Replacements in an antibody Fv directed at replication factor A protein 3

The target was replication factor A protein 3 from Agaricomycetes: MTEHISTRVNSHRLAAYIGRTVRLVGKTLKIQGDTAIVEASDGGQVEIRLPKDPPLTGTYNEIIGNVIDGSTVKMLMCIDLGSDLDMKLVDDMVELTHDPKFHEKMFT

The starting binder was an antibody Fv: VH: QVQLQESGPGLVKPSETLSLTCTVSGFSISSYAVHWVRQAPGKGLEWLGVIRYAGKTNYNTPFTSRLTISVDTSKNQFSLKLSSVTAADTAVYYCARGTVVEIDHWGQGTLVTVSS VL: EIVLTQSPDFQSVTPKEKVTITCRASQSVTGLLHWYQQKPDQSPKLLIKTKSHLESGIPSRFSGSGSGTDFTLTINSLEAEDAATYYCQQSTFFLSTFGQGTKLEIK

Here is the predicted structure of the unmutated complex.
């Protein structure tokens, strides 16, 4: 059995991962104090609970964090992905990794 | 199995406070949001507000001065209080589960009539 | 507040026909738009989340599309059981609004 450190998700998949650590690609829409709202690869909005450090710095970021509920992630770290990202491609990749046939082929 | 059940008095006098309880089961209340939505007879859906487990709330703007939504985690119960009611507050009241943005399970609804 | 205006308010339709319902927002919706079905004397039911994702158990004849301010729900081959009122919902910055509803009746 191979341990996954974190699974890539989009907004509509968050509810299945409550209590787990995930990777979420998001475009920063708004920052207010210790929270941010990002737009995930499928267009859904997700609230990010920000640590004191590090800040959320990019336009597009991969956010690694704990899923608090189906619309909230507590950020542990982020990776700046720059200012120009094909979110449709990201979403297609996320959905592919959740395909049972792809998953079974990769791990059997 | 996810269940939500609204309860409370079906009749409330004008100027009094409408008070409803939503008893839930089949999901962890720490992980989901509960919405209150109402529907006046023959009319459309009107979103009232949402609460998350930690008690964080968002209220529809016209109701911010009259509406309180709360949770009692020890009883798996959510509460709605709407003060200073009028006949315009007569409606079927739903509690419903989801994320803060989408609602995936609805209670059966309870009719509250505001009348003298 | 973001106002959602649905069109039409009412439509009488023939089985097997394609039906399109529109939802227009008063300003851009950067969050999710959802579609709900409510049959007479029943609670609403989620049909489509995130503009285009069918909820589990919803027939494939339902589809959603759109972005920004303009969204559509399409029923590709209407069945008698689809007679209901349909609502769009948005939750930009976690403040929800519903459209006024579109009632479909079968001829």
């Amino acid at each position: 059995m191979t341990e996954h450190i974190s699974t890539r998700v989009n907004s509509h998949r968050l509810a299945a991962y409550i209590g787990r650590t995930v990777r979420l690609v998001g475009k920063t829409l708004k920052i207010q104090g210790d929270t941010a709202i990002v737009e995930a690869s499928d267009g859904g909005q997700v609230e990010i609970r920000l640590p004191k450090d590090p800040p959320l710095t990019g336009t597009y970021n991969e956010i690694i964090g704990n899923v608090i509920d189906g619309s909230t992630v507590k950020m542990l770290m982020c990776i700046d992905l720059g200012s120009d990202l094909d979110m449709k491609l990201v979403d297609d990749m996320v959905e592919l990794t959740h395909d049972p046939k792809f998953h079974e082929k990769m791990f059997t | 199995q996810v269940q939500l059940q609204e309860s409370g008095p079906g009749l409330v006098k004008p100027s009094e406070t409408l008070s409803l309880t939503c008893t839930v089961s089949g999901f962890s209340i720490s992980s989901y949001a509960v919405h209150w939505v109402r529907q006046a007879p023959g009319k459309g859906l009107e979103w009232l507000g949402v609460i998350r487990y930690a008690g964080k709330t968002n209220y529809n703007t016209p109701f911010t001065s009259r509406l309180t939504i709360s949770v009692d985690t020890s009883k798996n119960q959510f509460s709605l209080k709407l003060s200073s009611v009028t006949a315009a507050d007569t409606a079927v009241y739903y509690c419903a589960r989801g994320t803060v943005v989408e609602i995936d399970h609805w209670g059966q609804g309870t009719l509250v009539t505001v009348s003298s | 507040e973001i106002v959602l205006t649905q069109s039409p308010d009412f439509q009488s339709v023939t089985p097997k026909e394609k039906v399109t319902i529109t939802c227009r927002a008063s300003q851009s919706v950067t969050g999710l738009l959802h579609w709900y079905q409510q049959k007479p004397d029943q609670s609403p039911k989620l049909l489509i989340k995130t503009k285009s994702h069918l909820e589990s158990g919803i027939p494939s004849r339902f589809s959603g599309s759109g972005s920004g301010t303009d969204f559509t729900l399409t029923i590709n081959s209407l069945e008698a059981e689809d007679a209901a009122t349909y609502y769009c919902q948005q939750s930009t910055f976690f403040l929800s609004t519903f459209g006024q509803g579109t009632k479909l009746e079968i001829k």

Binder residues carry the prefix H: for the heavy chain or L: for the light chain, and residues without a prefix belong to the target. Numbering is sequential along each chain. All structures and binding outcomes here were computed predictions, and none was measured.

The site centered on the target strand running from Gly43 through Gln45 to Glu47, with Lys30 and Ile37 on other strands. It also took in His12 in a helix and Ile18, Gly70 and Ser71 in loops. In the starting model, the light chain covered most of the strand surface and reached His12, while the heavy chain met the loops and paired with Glu47. Each step was made on, and compared with, the parent, meaning the best design up to that point.

1. The first step put isoleucine in place of L:Phe93 in CDR-L3, a residue that rested against Lys30 and Ile37 and hydrogen-bonded to Gln45 through its backbone. The variant's predicted binding was weaker than the parent's. No reliable bound arrangement emerged, so the new contacts were unknown. A short, branched side chain may have covered Ile37 and the aliphatic stem of Lys30 less well than a flat ring.

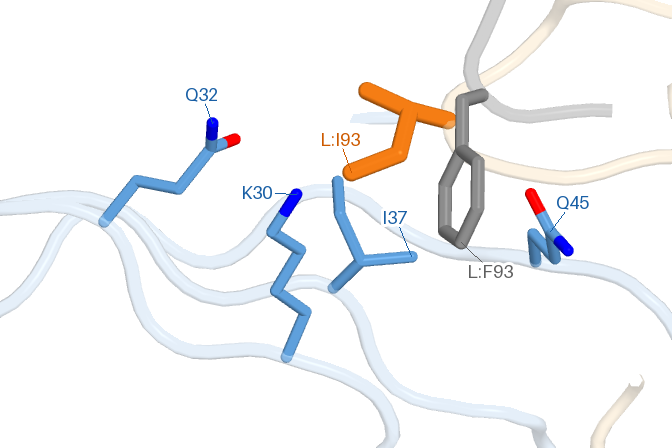
Isoleucine (orange) in place of L:Phe93 (gray), with target residues Lys30, Gln32, Ile37 and Gln45 in blue. Here and below, any dashes link polar atoms that lie close in one sampled model; the description keeps to bonds found in a majority of the models.

2. Threonine went in place of L:His53, the CDR-L2 residue lying against His12. This replacement was expected to make binding weaker. The model could not place the variant with confidence, but threonine plausibly lacked the reach and flat face that let one histidine lie against another.

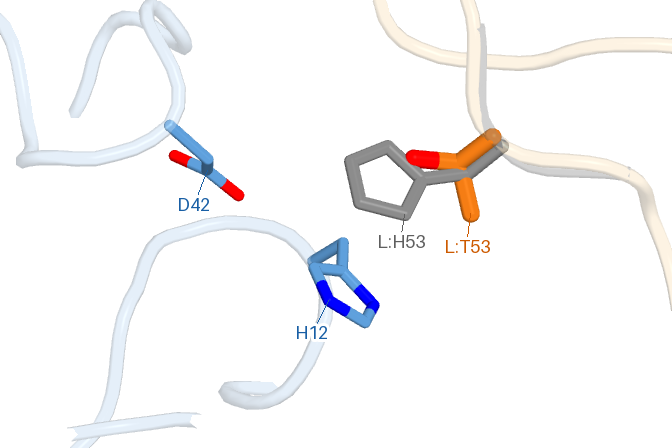
Threonine in place of L:His53, overlaid on the parent's pose, with target His12 and Asp42.

3. Tyrosine was tried in place of H:Ser31, a small CDR-H1 residue in contact with Ile18. This variant was predicted to bind more weakly than the parent. Its position on the target was uncertain. An aromatic ring can pair well with isoleucine, but there may have been too little room for one here.

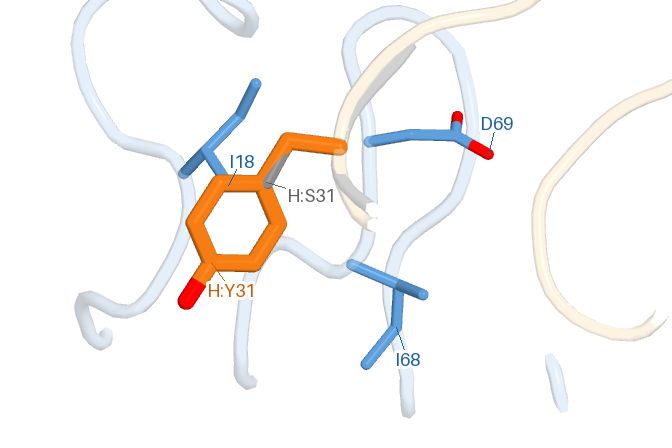
Tyrosine in place of H:Ser31, with target Ile18, Ile68 and Asp69.

4. This step put tryptophan in place of L:Phe93, enlarging the ring that sat on Lys30 and Ile37. The variant was predicted to bind the target worse, and its contacts could not be read reliably. Together with step 1, this suggested that neither hydrophobicity nor aromaticity was enough, and that the size and shape of phenylalanine mattered.

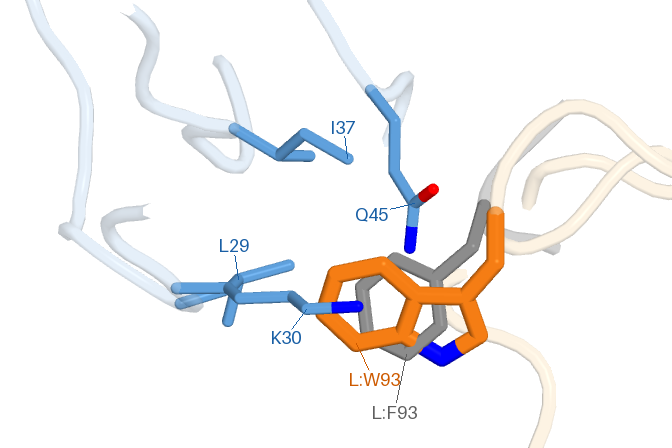
Tryptophan in place of L:Phe93, overlaid on the parent's pose, with target Leu29, Lys30, Ile37 and Gln45.

5. Histidine went in place of L:Lys49, a framework residue just before CDR-L2 that only grazed His12. Assessed against the target, the variant showed a loss in predicted affinity. No dependable model of the complex resulted, and so slight an original contact did not explain the loss.

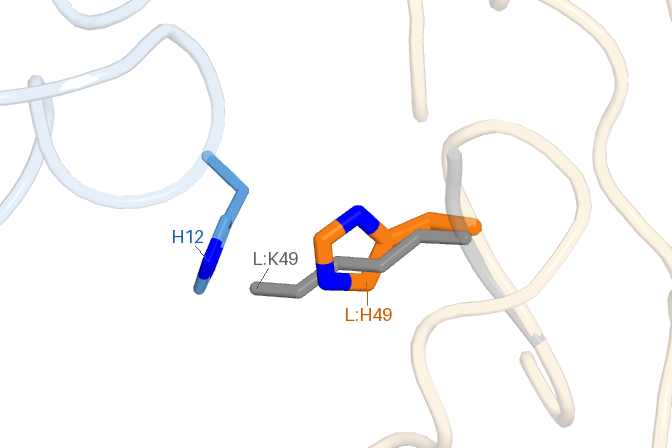
Histidine in place of L:Lys49, overlaid on the parent's pose, with target His12.

6. Tyrosine in place of L:Phe94 added a hydroxyl to the CDR-L3 ring that lay over Gln45 and Glu47. With this replacement, the complex was expected to be less stable. The bound geometry stayed unresolved. The hydroxyl may have crowded the strand, or been shielded from water without finding a hydrogen-bond partner.

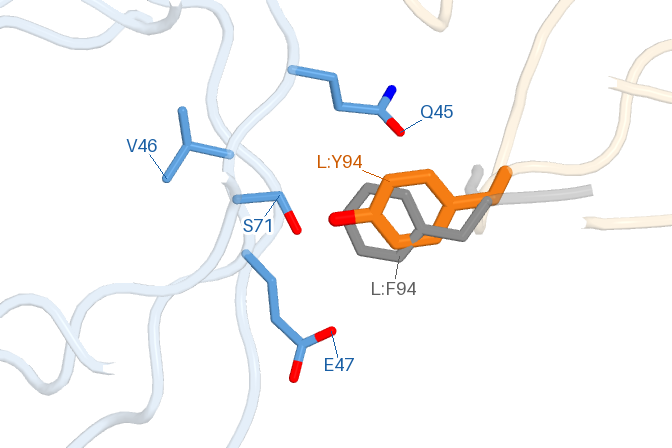
Tyrosine in place of L:Phe94, with target Gln45, Val46, Glu47 and Ser71.

7. Glutamine was tried in place of L:Lys49, putting a neutral amide at the framework position that brushed His12. Binding was again computed to be weaker than the parent's, with no trustworthy placement on the target. Glutamine and histidine both give up lysine's length and dependable positive charge, so either property may have mattered, perhaps indirectly.

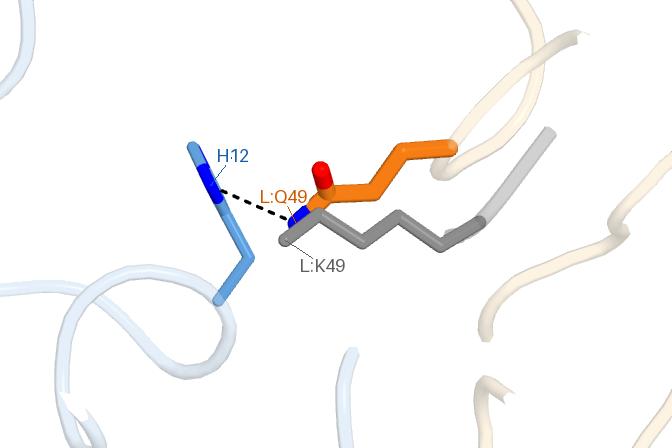
Glutamine in place of L:Lys49, with target His12.

8. This step combined glycine in place of L:Thr30 with isoleucine in place of L:Phe93. The threonine, in CDR-L1, lightly touched Glu39 and Gly43, while the phenylalanine met Lys30, Ile37 and Gln45. The calculation predicted weaker binding, though it offered no clear picture of the contacts. Isoleucine had been unfavorable alone in step 1. Glycine did not rescue it, and its own effect could not be separated out.

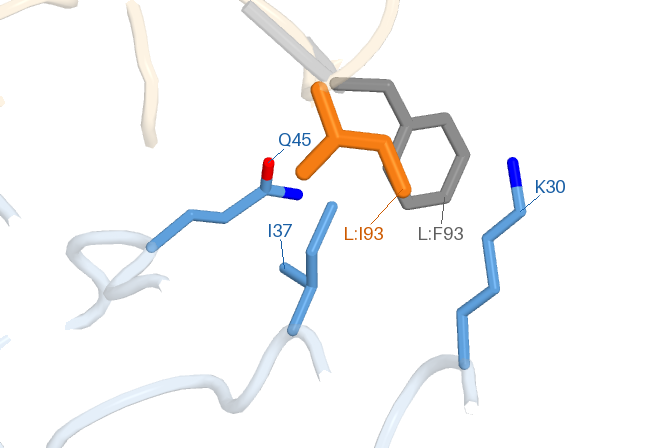
Isoleucine in place of L:Phe93 in the double variant, overlaid on the parent's pose, with target Lys30, Ile37 and Gln45.

9. Tyrosine in place of H:Ser31 was paired with valine in place of L:Thr92. The serine had rested on Ile18, and the threonine, in CDR-L3, had just reached Gln45. The double variant was expected to show weaker binding than the parent. The complex was too uncertain to inspect. The tyrosine could have accounted for the result, given step 3, so little was learned about removing the threonine's hydroxyl.

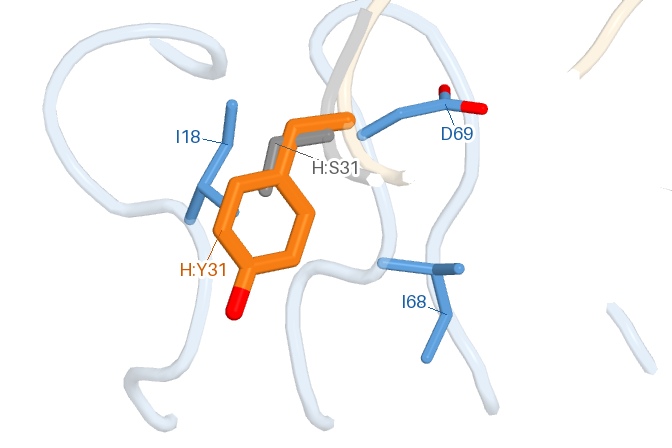
Tyrosine in place of H:Ser31 in the double variant, with target Ile18, Ile68 and Asp69.

10. Threonine went in place of H:Arg52 in CDR-H2, which, like H:Lys56, formed a salt bridge with Glu47. In the prediction, this variant bound the target worse, and the starting design remained the parent. No firm pose was available, but a short neutral side chain cannot make that salt bridge. The lysine alone was apparently an incomplete substitute.

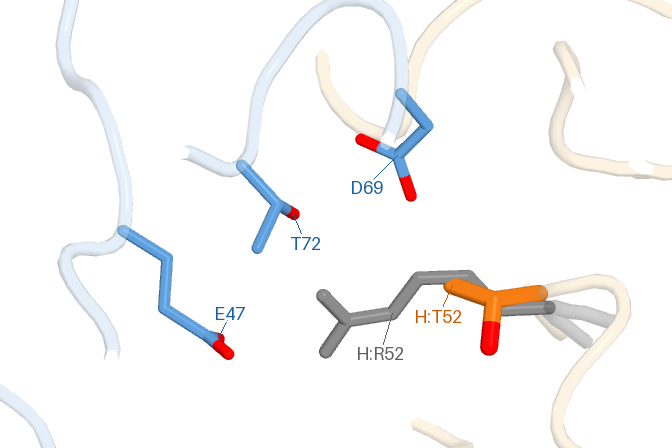
Threonine in place of H:Arg52, with target Glu47, Asp69 and Thr72.

11. Tyrosine was tried in place of L:Thr30, which had only glancing contact with Glu39 and Gly43. The result was a large gain in predicted affinity, and the variant became the parent. The tyrosine lay against Leu29, and the Fv shifted on the target. H:Arg52 gained a hydrogen bond to Ser71 and H:Tyr53 met Asp69 and Gly70, while H:Ser31 and H:Tyr32 left Ile18 and H:Thr99 left Gly70. Covering a leucine with a ring probably helped, although the rearranged heavy-chain contacts could also have contributed.

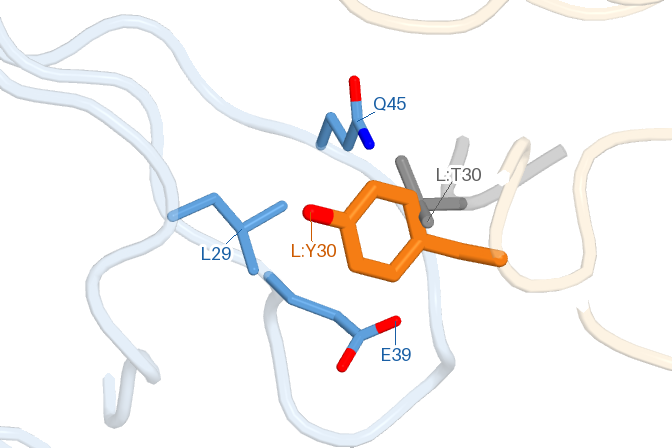
Tyrosine in place of L:Thr30, with target Leu29, Glu39 and Gln45.

12. Asparagine went in place of L:Leu32, a CDR-L1 residue that leaned on Gln45 in this parent. With that change the complex was expected to be more stable, and it was carried forward. Asparagine touched Gly44 and Gln45 and hydrogen-bonded to the Gln45 backbone. An amide of roughly leucine's size likely suited this spot because it could satisfy a polar backbone group, which a hydrocarbon cannot do. The Fv shifted again: H:Ser31 returned to Ile18, H:Arg52 lost its bond to Ser71, and H:Tyr53 traded Asp69 and Gly70 for contact with Arg49 and a hydrogen bond to Glu47.

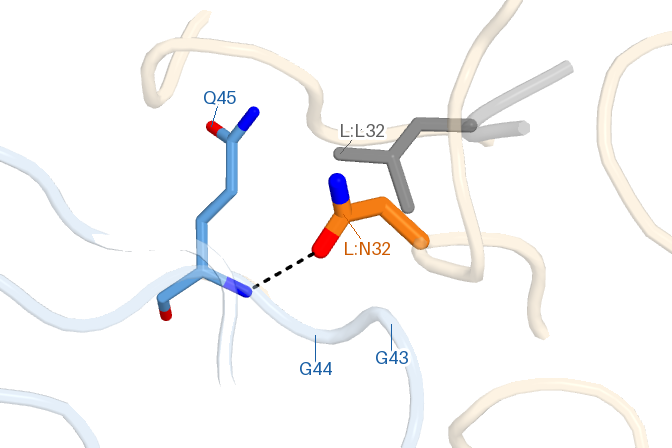
Asparagine in place of L:Leu32, with target Gly43, Gly44 and Gln45.

13. This step put alanine in place of H:Val100 in CDR-H3 and threonine back in place of L:Tyr30. The valine had made a backbone hydrogen bond to Ser71, and the tyrosine had covered Leu29 and Glu39. Predicted binding was stronger than the parent's, so both replacements were kept. Alanine preserved the bond to Ser71. Threonine now sat against Glu39 and hydrogen-bonded to Gln45 and the Gly43 backbone. Elsewhere, H:Tyr53 reached Ile68, both CDR-L3 phenylalanines lost their packing against Gln45, and L:Phe94 left Ile37. The threonine did more than it had at the start, perhaps because the loop now sat differently with L:Asn32 present, but neither replacement could be credited alone.

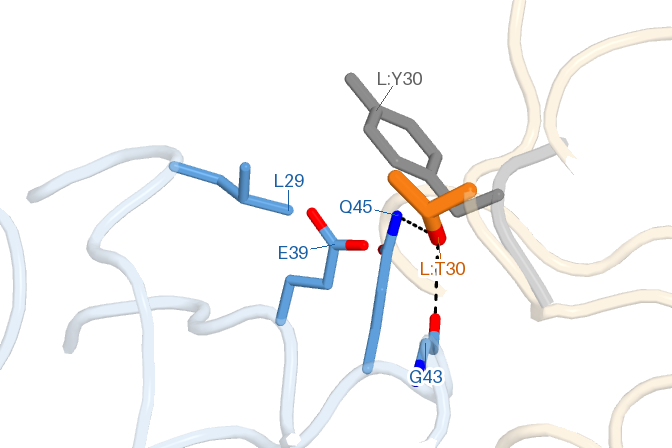
Threonine in place of L:Tyr30 in the double variant, with target Leu29, Glu39, Gly43 and Gln45.

14. Serine in place of L:Thr92 removed a methyl group from a residue that skimmed Gln45. Binding was expected to be neither stronger nor weaker, and the parent was retained. Serine did form a hydrogen bond to Gln45. Such a bond may have been worth little more than the bonds to water that it displaced.

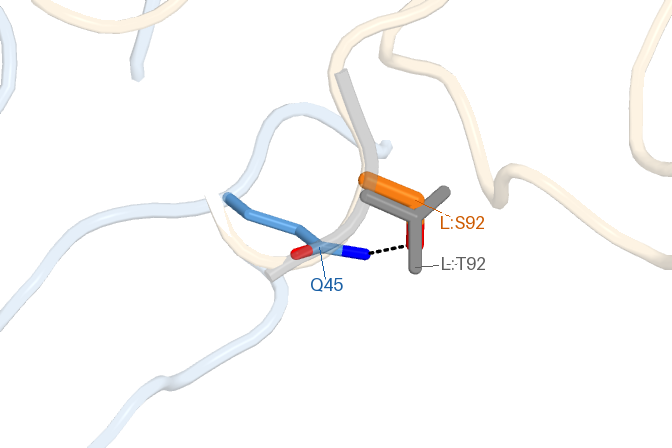
Serine in place of L:Thr92, with target Gln45.

15. Arginine in place of H:Ser30 in CDR-H1 came together with isoleucine in place of H:Val101 in CDR-H3. The old residues had made marginal contact with Ile68 and Gln45, respectively. The variant's computed binding was on par with the parent's, and it was not adopted. Arginine found no consistent partner, and isoleucine only brushed Gln45 and Ser71, suggesting that neither added useful contact area.

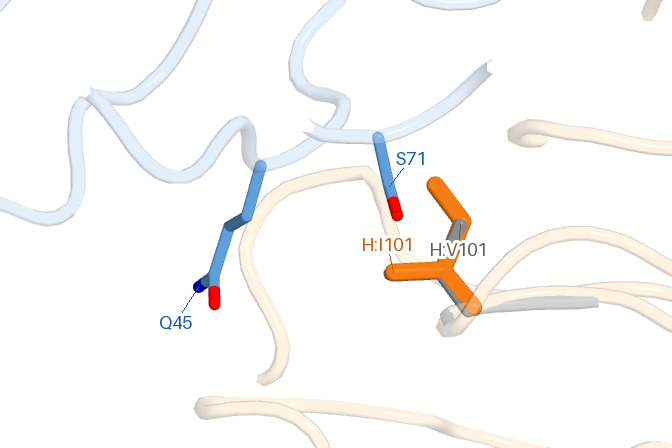
Isoleucine in place of H:Val101 in the double variant, with target Gln45 and Ser71.

16. Tyrosine was tried in place of H:Ser30, the serine just within reach of Ile68. The variant was predicted to bind about as well as the parent, which stayed in place. Like arginine, tyrosine made no lasting contact with the target, so side chains at this position probably pointed toward solvent.

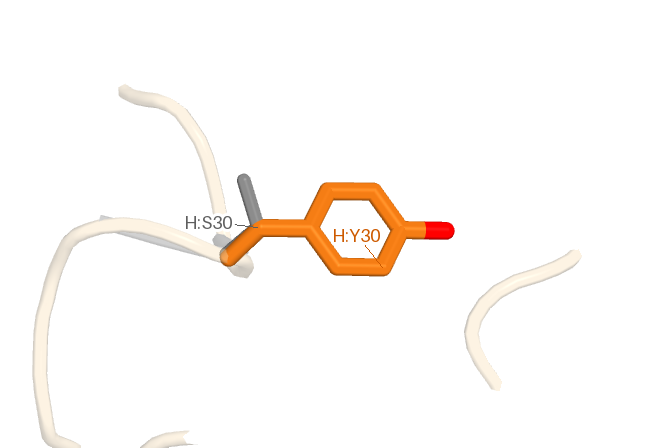
Tyrosine in place of H:Ser30, with no target residue near enough to be drawn.

17. Tryptophan went in place of L:Ser91, a CDR-L3 residue in faint contact with Gln45. Against the target, this gave a large loss in predicted affinity, and it was not kept. The new residue made a backbone hydrogen bond to Gln45, L:Phe94 regained Ile37, and L:Asn32 exchanged packing against Gln45 for contact with Gly44 and a hydrogen bond to Gln45. However, L:Thr30 lost its bond to the Gly43 backbone, and L:Lys51 lost its bond to the Asp42 backbone. The bulky indole probably disturbed the seating of the neighboring loops, at a cost the added contacts did not repay.

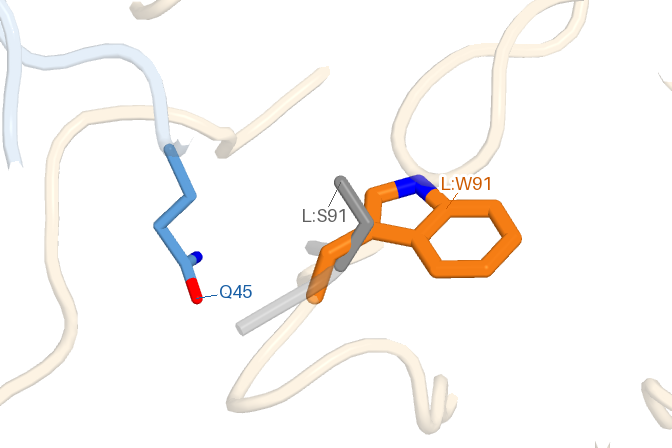
Tryptophan in place of L:Ser91, with target Gln45.

The best design overall was the one from step 13: VH: QVQLQESGPGLVKPSETLSLTCTVSGFSISSYAVHWVRQAPGKGLEWLGVIRYAGKTNYNTPFTSRLTISVDTSKNQFSLKLSSVTAADTAVYYCARGTAVEIDHWGQGTLVTVSS VL: EIVLTQSPDFQSVTPKEKVTITCRASQSVTGNLHWYQQKPDQSPKLLIKTKSHLESGIPSRFSGSGSGTDFTLTINSLEAEDAATYYCQQSTFFLSTFGQGTKLEIK

It differed from the start only by asparagine in place of L:Leu32 and alanine in place of H:Val100. Its predicted binding was far better than the starting design's, and its interface was modeled with confidence.

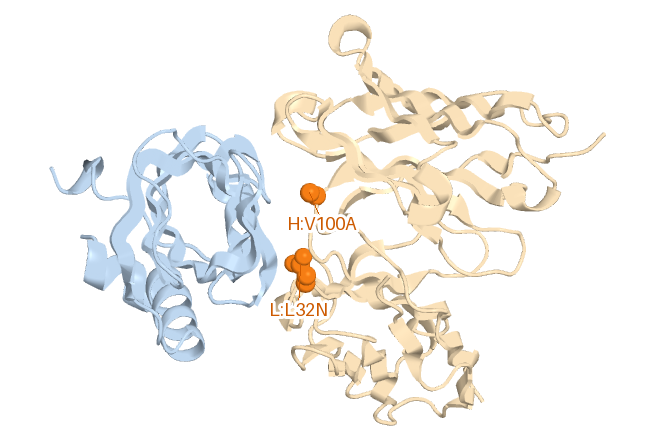
The whole final complex, with the target in pale blue, the binder in pale orange, and the side chains of L:Asn32 and H:Ala100 as orange spheres.

For this target, the predictions favored a light chain that hydrogen-bonded to the backbone from Asp42 to Gln45. L:Lys51 bonded to Asp42, L:Thr30 and L:Gly31 to Gly43, and L:Asn32 to Gln45, where a small amide was preferred to leucine. Position L:30 appeared to depend on its surroundings, since tyrosine was strongly favored in the starting design but threonine served in the best one. Around these polar contacts, the models favored particular rings: phenylalanine at L:93 over Leu29, Lys30 and Ile37, phenylalanine at L:94 over Glu47, and histidine at L:53 against His12.

On the heavy chain, the favored arrangement kept the positive charges of H:Arg52 and H:Lys56 beside Glu47, with H:Tyr53 against Arg49, Ile68 and Thr72. Small residues met the target's loops: H:Ser31 at Ile18, H:Thr99 at Gly70, and H:Ala100, through its backbone, at Ser71. The replacements tried at H:30 and H:101, and serine at L:92, offered no predicted advantage. The predictions argued against replacing the three light-chain rings, H:Arg52 or L:Lys49, against tyrosine at H:31, and most strongly against the bulk of tryptophan at L:91.